# Designing an antibody against a bacterial DUF4242 protein

The target is a bacterial protein containing DUF4242, a domain of unknown function. The site is largely helical, with adjoining loops and strands, and mixes many charged side chains with several leucines.

Target sequence: MPKFVIERDLSPGQVPSDDQIREDSLKSLQVLRELGPETQWIQGYVTDDKIYCIYYAPDESLVLEHARRGGFRADRVTAVRRLLDPTNFQ

Starting antibody variable domains: VH: QVQLVQSGAEVKKPGASVKVSCKASGYNSKYGFMHWVRQAPGQGLEWMGEIRLRNGKTNYNEKFNTRVTMTRDTSTSTVYMELSSLRSEDTAVYYCVLTEFVSIDDLKDYWGQGTTVTVSS VL: DIQLTQSPSFLSASVGDRVTITCSASTSIRNLEWYQQKPGKAPKLLIYTVDNLQSGVPSRFSGSGSGTEFTLTISSLQPEDFATYYCHQIYGPITTFGQGTKLEIK

All structures and outcomes here are computed predictions, and no binding has been measured. Numbering runs sequentially along each chain. Antibody residues are marked heavy or light; all others belong to the target.

At the start, light Glu33 forms a salt bridge with target Arg68, and heavy Glu50 with Arg69. Heavy Phe33 lies against Leu35 and Leu62, while heavy Phe101 and heavy Ile104 meet Leu64. Each design is made from, and compared with, the best so far, called the parent.

## 1. Heavy Y31G

With heavy Y31G in CDR-H1, predicted binding is stronger, and this design becomes the parent. The tyrosine rests against Pro58, Asp59 and Leu62, whereas glycine only grazes Asp59 and Ser61. Nearby, heavy Arg54 gains a salt bridge to Asp59, and heavy Lys57 settles against Leu35 and Gly36. These neighbouring gains may outweigh the lost packing.

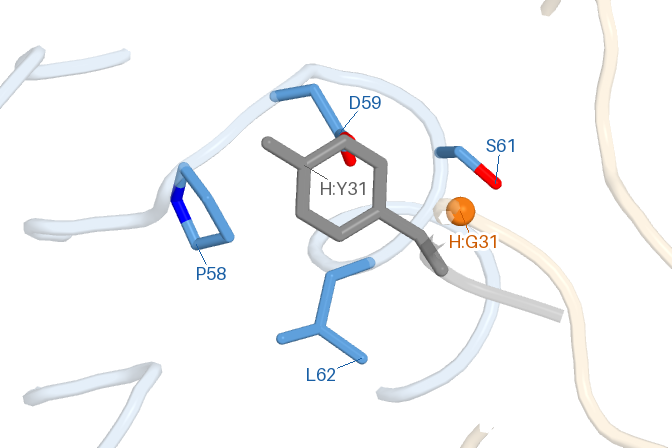
Heavy Y31G, with the old side chain in gray, the new residue in orange, and target Pro58, Asp59, Ser61 and Leu62 in blue. Dashes in these pictures mark polar contacts in a single prediction; some don't hold up in repeat predictions, and the text doesn't count them.

## 2. Light E33Q

Light E33Q in CDR-L1 ranks far worse, so the parent stays. Glutamine is about the size of glutamate but neutral, and the salt bridge to Arg68 dwindles to a marginal contact. Heavy Leu107 also loses its packing against that arginine. The negative charge appears to be what matters here.

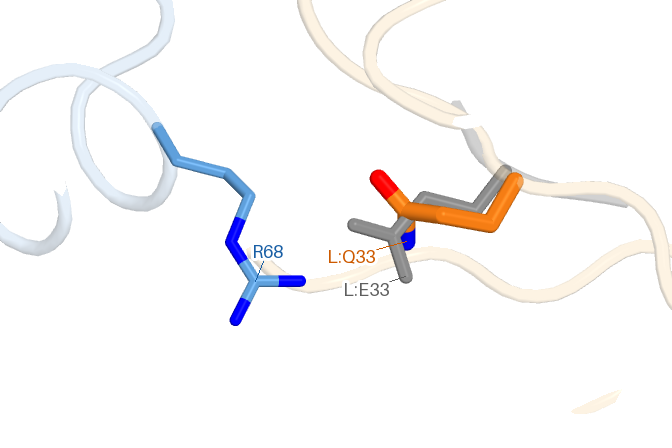
Light E33Q beside target Arg68.

## 3. Light R30K and N31R

Combining light R30K and N31R in CDR-L1 makes predicted binding far weaker, and neither is kept. In the parent, light Arg30 pairs with Asp24 and touches Gly71, while light Asn31 hydrogen-bonds to the Arg68 backbone. The mutant cannot be placed reliably on the target. Extra positive charge near Arg68 may be unfavorable, but either mutation could be responsible.

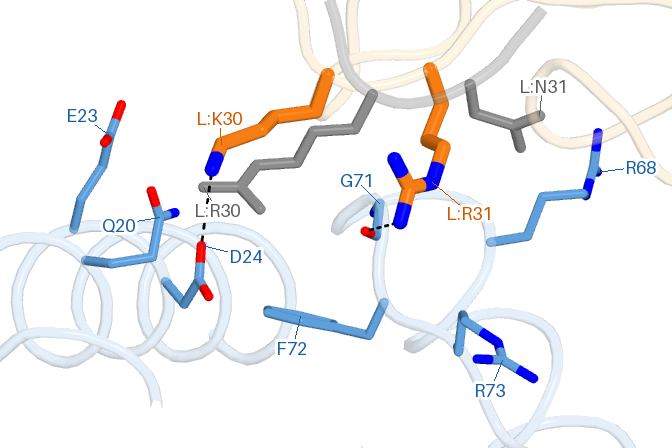
Light R30K and N31R with target Asp24, Arg68 and Gly71.

## 4. Light P93S

Light P93S in CDR-L3 leaves the ranking about the same and is not carried forward. Proline's packing against Glu34 gives way to a hydrogen bond from the serine backbone to the same residue, apparently an even exchange.

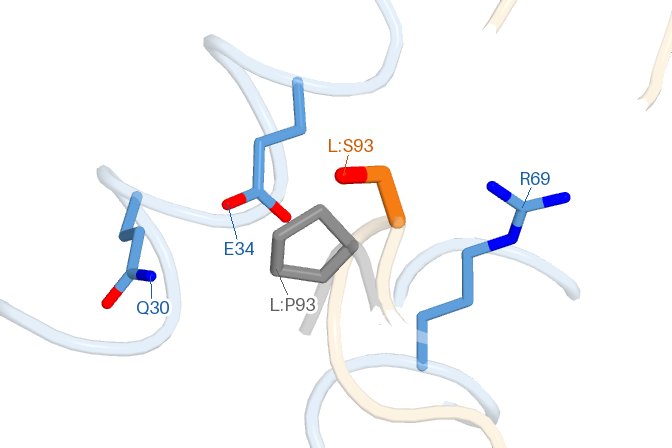
Light P93S near target Gln30, Glu34 and Arg69.

## 5. Light G92S

After light G92S in CDR-L3, predicted binding is essentially unchanged, and the parent stands. Glycine only brushes the target. Serine hydrogen-bonds to Glu34 and, through its backbone, to Lys27, but light Pro93 loses its contact with Glu34. New hydrogen bonds may bring little when they replace bonds to water.

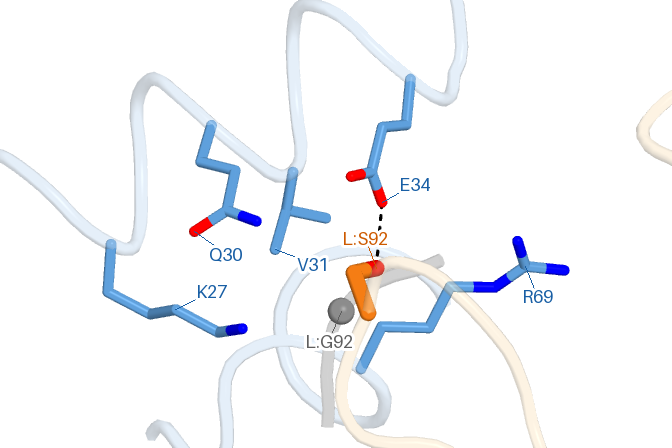
Light G92S near target Lys27, Glu34 and Arg69.

## 6. Heavy R54L and light P93L

The design carrying heavy R54L in CDR-H2 and light P93L ranks worse and is set aside. Heavy Leu54 still lies against Glu38 and Pro58 but cannot form arginine's salt bridges to Glu38 and Asp59. Heavy Lys57 and heavy Asn59 lose contacts too. Light Leu93 meets Glu34 as proline does, so the heavy mutation is the likelier cause, though it is not tested alone.

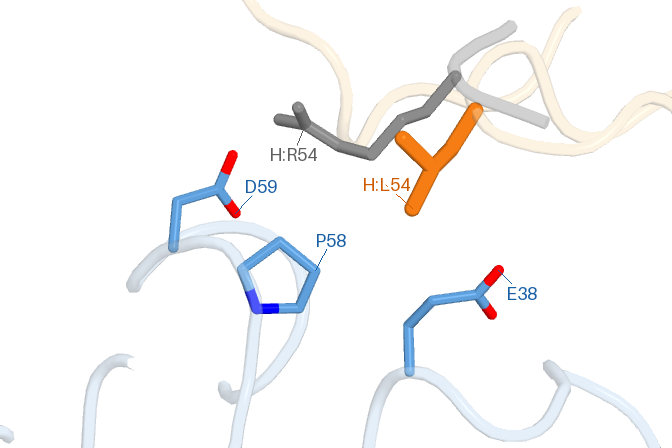
Heavy R54L with target Glu38, Pro58 and Asp59.

## 7. Heavy E100L and light Y91H

Heavy E100L in CDR-H3 and light Y91H in CDR-L3 together weaken predicted binding, and both are dropped. Heavy position 100 hardly reaches Ser61 with either side chain. Light Tyr91 packs against Lys27 and Gly70, whereas the smaller histidine offers a hydrogen bond to Lys27. Heavy Arg54 also loses its bridge to Asp59. Reduced packing may contribute, but the two mutations' effects cannot be separated.

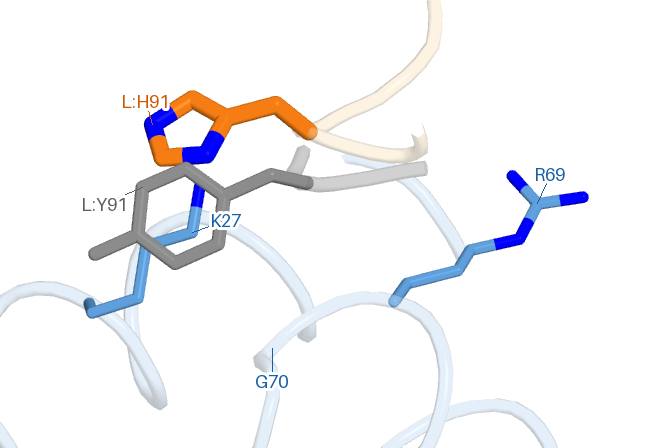
Light Y91H with target Lys27, Arg69 and Gly70.

## 8. Heavy I104V and L107Q

With heavy I104V and L107Q in CDR-H3, the design ranks far worse and is discarded. In the parent, heavy Ile104 contacts Leu64, Ala74 and Asp75, and heavy Leu107 lies along Arg68. The mutant yields no dependable binding geometry. Shortening one side chain and making the other polar plausibly strips away nonpolar surface that this loop needs.

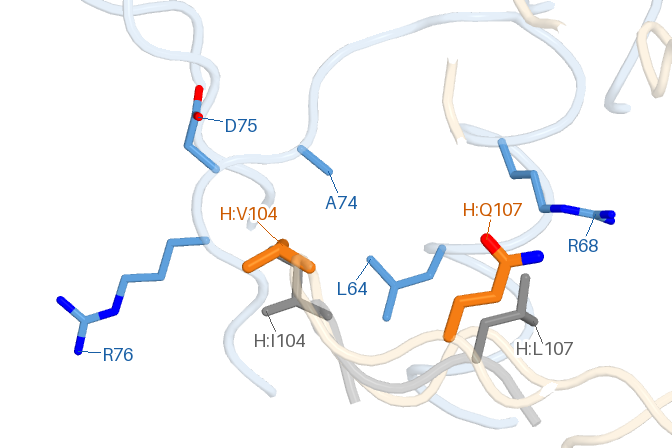
Heavy I104V and L107Q with target Leu64, Arg68, Ala74 and Asp75.

## 9. Light I90Q and G92W

Light I90Q and G92W in CDR-L3 give far weaker predicted binding, so the parent is retained. Light Ile90 normally packs against Arg68 and Arg69, while light Gly92 sits at the edge of contact. The mutant's placement is uncertain. Glutamine may spoil the packing, tryptophan may be too bulky, or both.

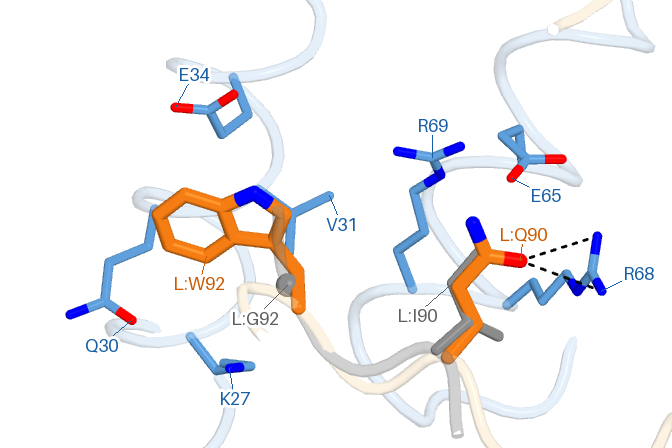
Light I90Q and G92W with target Lys27, Glu34, Arg68 and Arg69.

## 10. Heavy R52L and light E33N

Pairing heavy R52L in CDR-H2 with light E33N ranks far worse, and neither is adopted. The mutations remove the charges that pair heavy Arg52 with Glu38 and light Glu33 with Arg68, and no trustworthy complex emerges. Design 2 suggests that neutralizing light Glu33 could be enough to explain this.

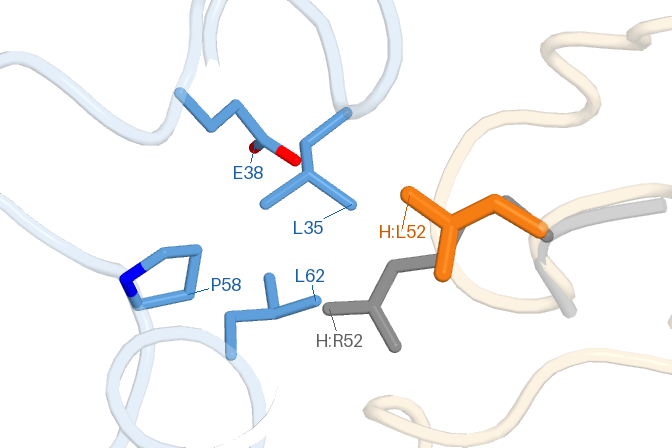
Heavy R52L with target Leu35, Glu38, Pro58 and Leu62.

## 11. Heavy E50Y

For heavy E50Y in CDR-H2, predicted binding is far weaker, and the glutamate stays. It forms the parent's salt bridge to Arg69, which a neutral tyrosine cannot reproduce. With no reliable model of the mutant interface, lost charge and added bulk both remain possible causes.

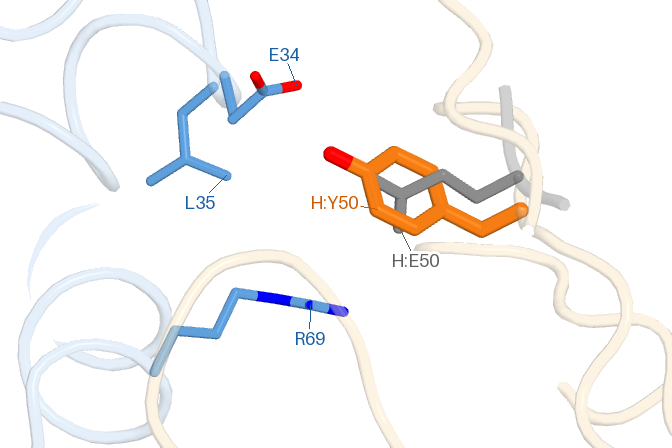
Heavy E50Y near target Glu34, Leu35 and Arg69.

## 12. Heavy G31Y and R54F

Heavy G31Y with heavy R54F ranks better and becomes the parent. The restored tyrosine again covers Pro58, Asp59 and Leu62. Heavy Phe54 gives up arginine's salt bridges but keeps the packing against Glu38 and Pro58, and heavy Lys57 gains a hydrogen bond to the Arg33 backbone.

This design differs from the start only by heavy R54F, so that mutation is favorable alongside heavy Tyr31. An aromatic face may suit Pro58 better than the leucine of design 6, although other differences cloud that comparison.

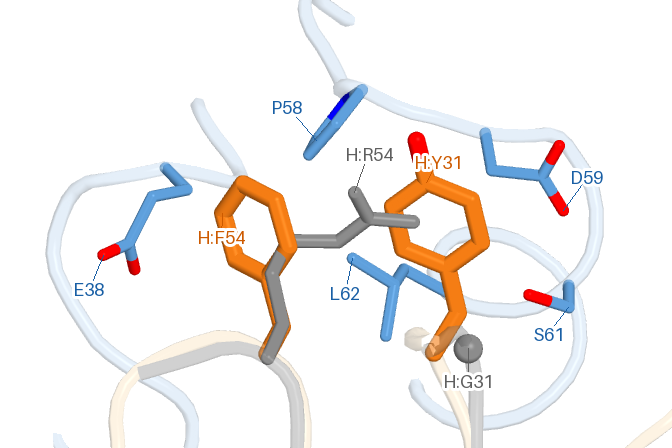
Heavy G31Y and R54F with target Glu38, Pro58, Asp59 and Leu62.

## 13. Heavy I104V

On its own, heavy I104V weakens predicted binding and is not kept. Valine still reaches Leu64 and Arg76, but exchanges Ala74 and Asp75 for Val77. Isoleucine's extra carbon probably fills this patch better. The steeper fall in design 8 hints that heavy L107Q adds its own cost, though the parents differ.

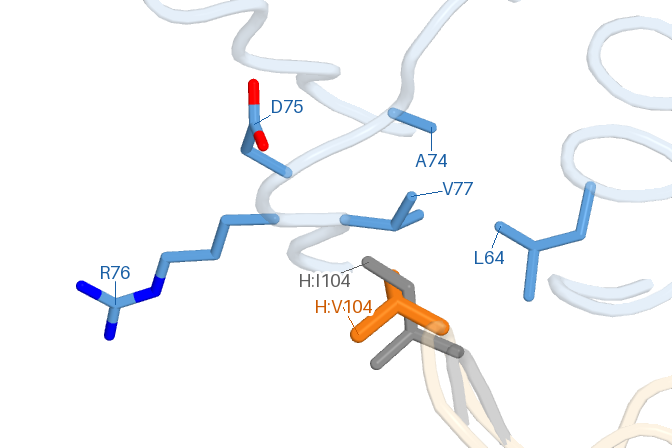
Heavy I104V with target Leu64, Ala74, Asp75, Arg76 and Val77.

## 14. Heavy R52L

On its own, heavy R52L strengthens predicted binding and gives a new parent. In the preceding parent, the arginine touches Leu35 and hydrogen-bonds to its backbone, but has no salt bridge to Glu38. Leucine instead packs against Leu62, and heavy Asn59 regains a hydrogen bond to the Glu34 backbone.

A nonpolar side chain plausibly suits these target leucines better than an unpaired charge. The result also points toward light E33N as the problem in design 10, albeit in a different background.

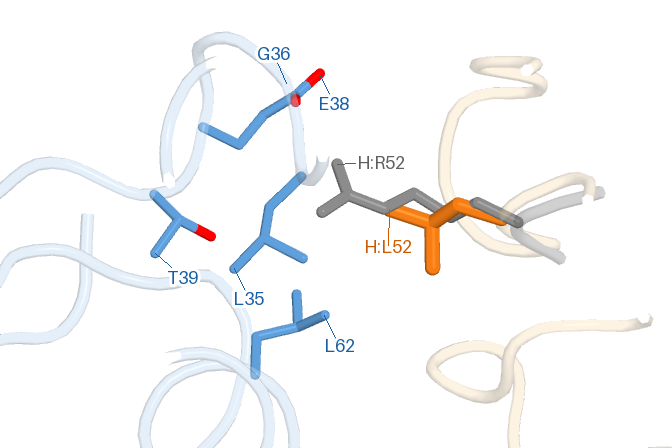
Heavy R52L with target Leu35, Gly36, Glu38 and Leu62.

## 15. Light N31Y

Light N31Y in CDR-L1 ranks about level with the parent, which is retained. Asparagine hydrogen-bonds to the backbone of Arg68 and Arg69. Tyrosine instead lies against Arg68, Gly71 and Phe72 and bonds to the backbone of Phe72 and Arg73. The new contacts seem only to compensate for the old.

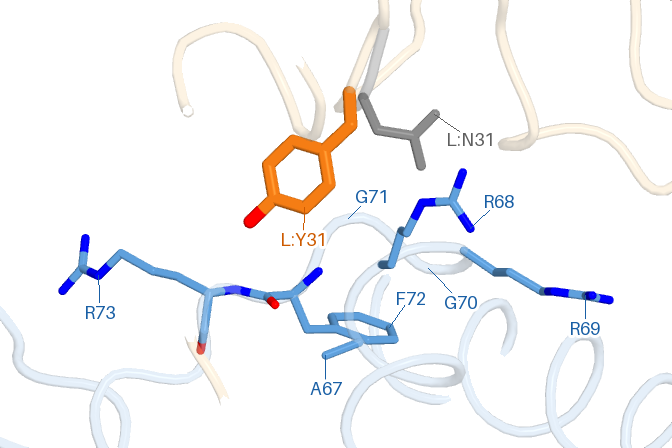
Light N31Y with target Arg68, Arg69, Gly71, Phe72 and Arg73.

## The final design

Design 14 is the best overall. It differs from the start by heavy R52L and R54F and ranks far better, although its interface is predicted with only moderate confidence.

Final sequences: VH: QVQLVQSGAEVKKPGASVKVSCKASGYNSKYGFMHWVRQAPGQGLEWMGEILLFNGKTNYNEKFNTRVTMTRDTSTSTVYMELSSLRSEDTAVYYCVLTEFVSIDDLKDYWGQGTTVTVSS VL: DIQLTQSPSFLSASVGDRVTITCSASTSIRNLEWYQQKPGKAPKLLIYTVDNLQSGVPSRFSGSGSGTEFTLTISSLQPEDFATYYCHQIYGPITTFGQGTKLEIK

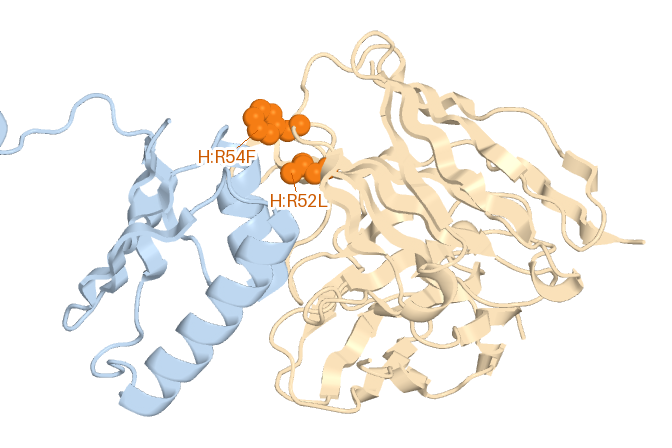
The final complex, with the target in pale blue, the antibody in pale orange, and the side chains from heavy R52L and R54F as orange spheres.

## What this target wants from a binder

The predictions favor acidic partners for target Arg68 and Arg69, supplied by light Glu33 and heavy Glu50. Nonpolar side chains surround these pairs: light Ile90 and heavy Phe33, Phe101 and Leu107, none of them tested individually. Light Arg30 and light Tyr91 extend the interface to Asp24 and Lys27.

Toward Leu62 and Pro58, the predictions favor hydrophobic packing, with leucine at heavy 52 and phenylalanine at heavy 54 in place of arginines. Against Leu64, heavy 104 does better as isoleucine than as valine. Light positions 31, 92 and 93 each tolerate a substitution, but their new hydrogen bonds bring no predicted gain.

The clearest things to avoid are replacing either central glutamate with a neutral residue and trimming heavy Ile104. Paired mutations also suggest caution with polar replacements at light 90 or heavy 107, great bulk at light 92, and added positive charge beside target Arg68.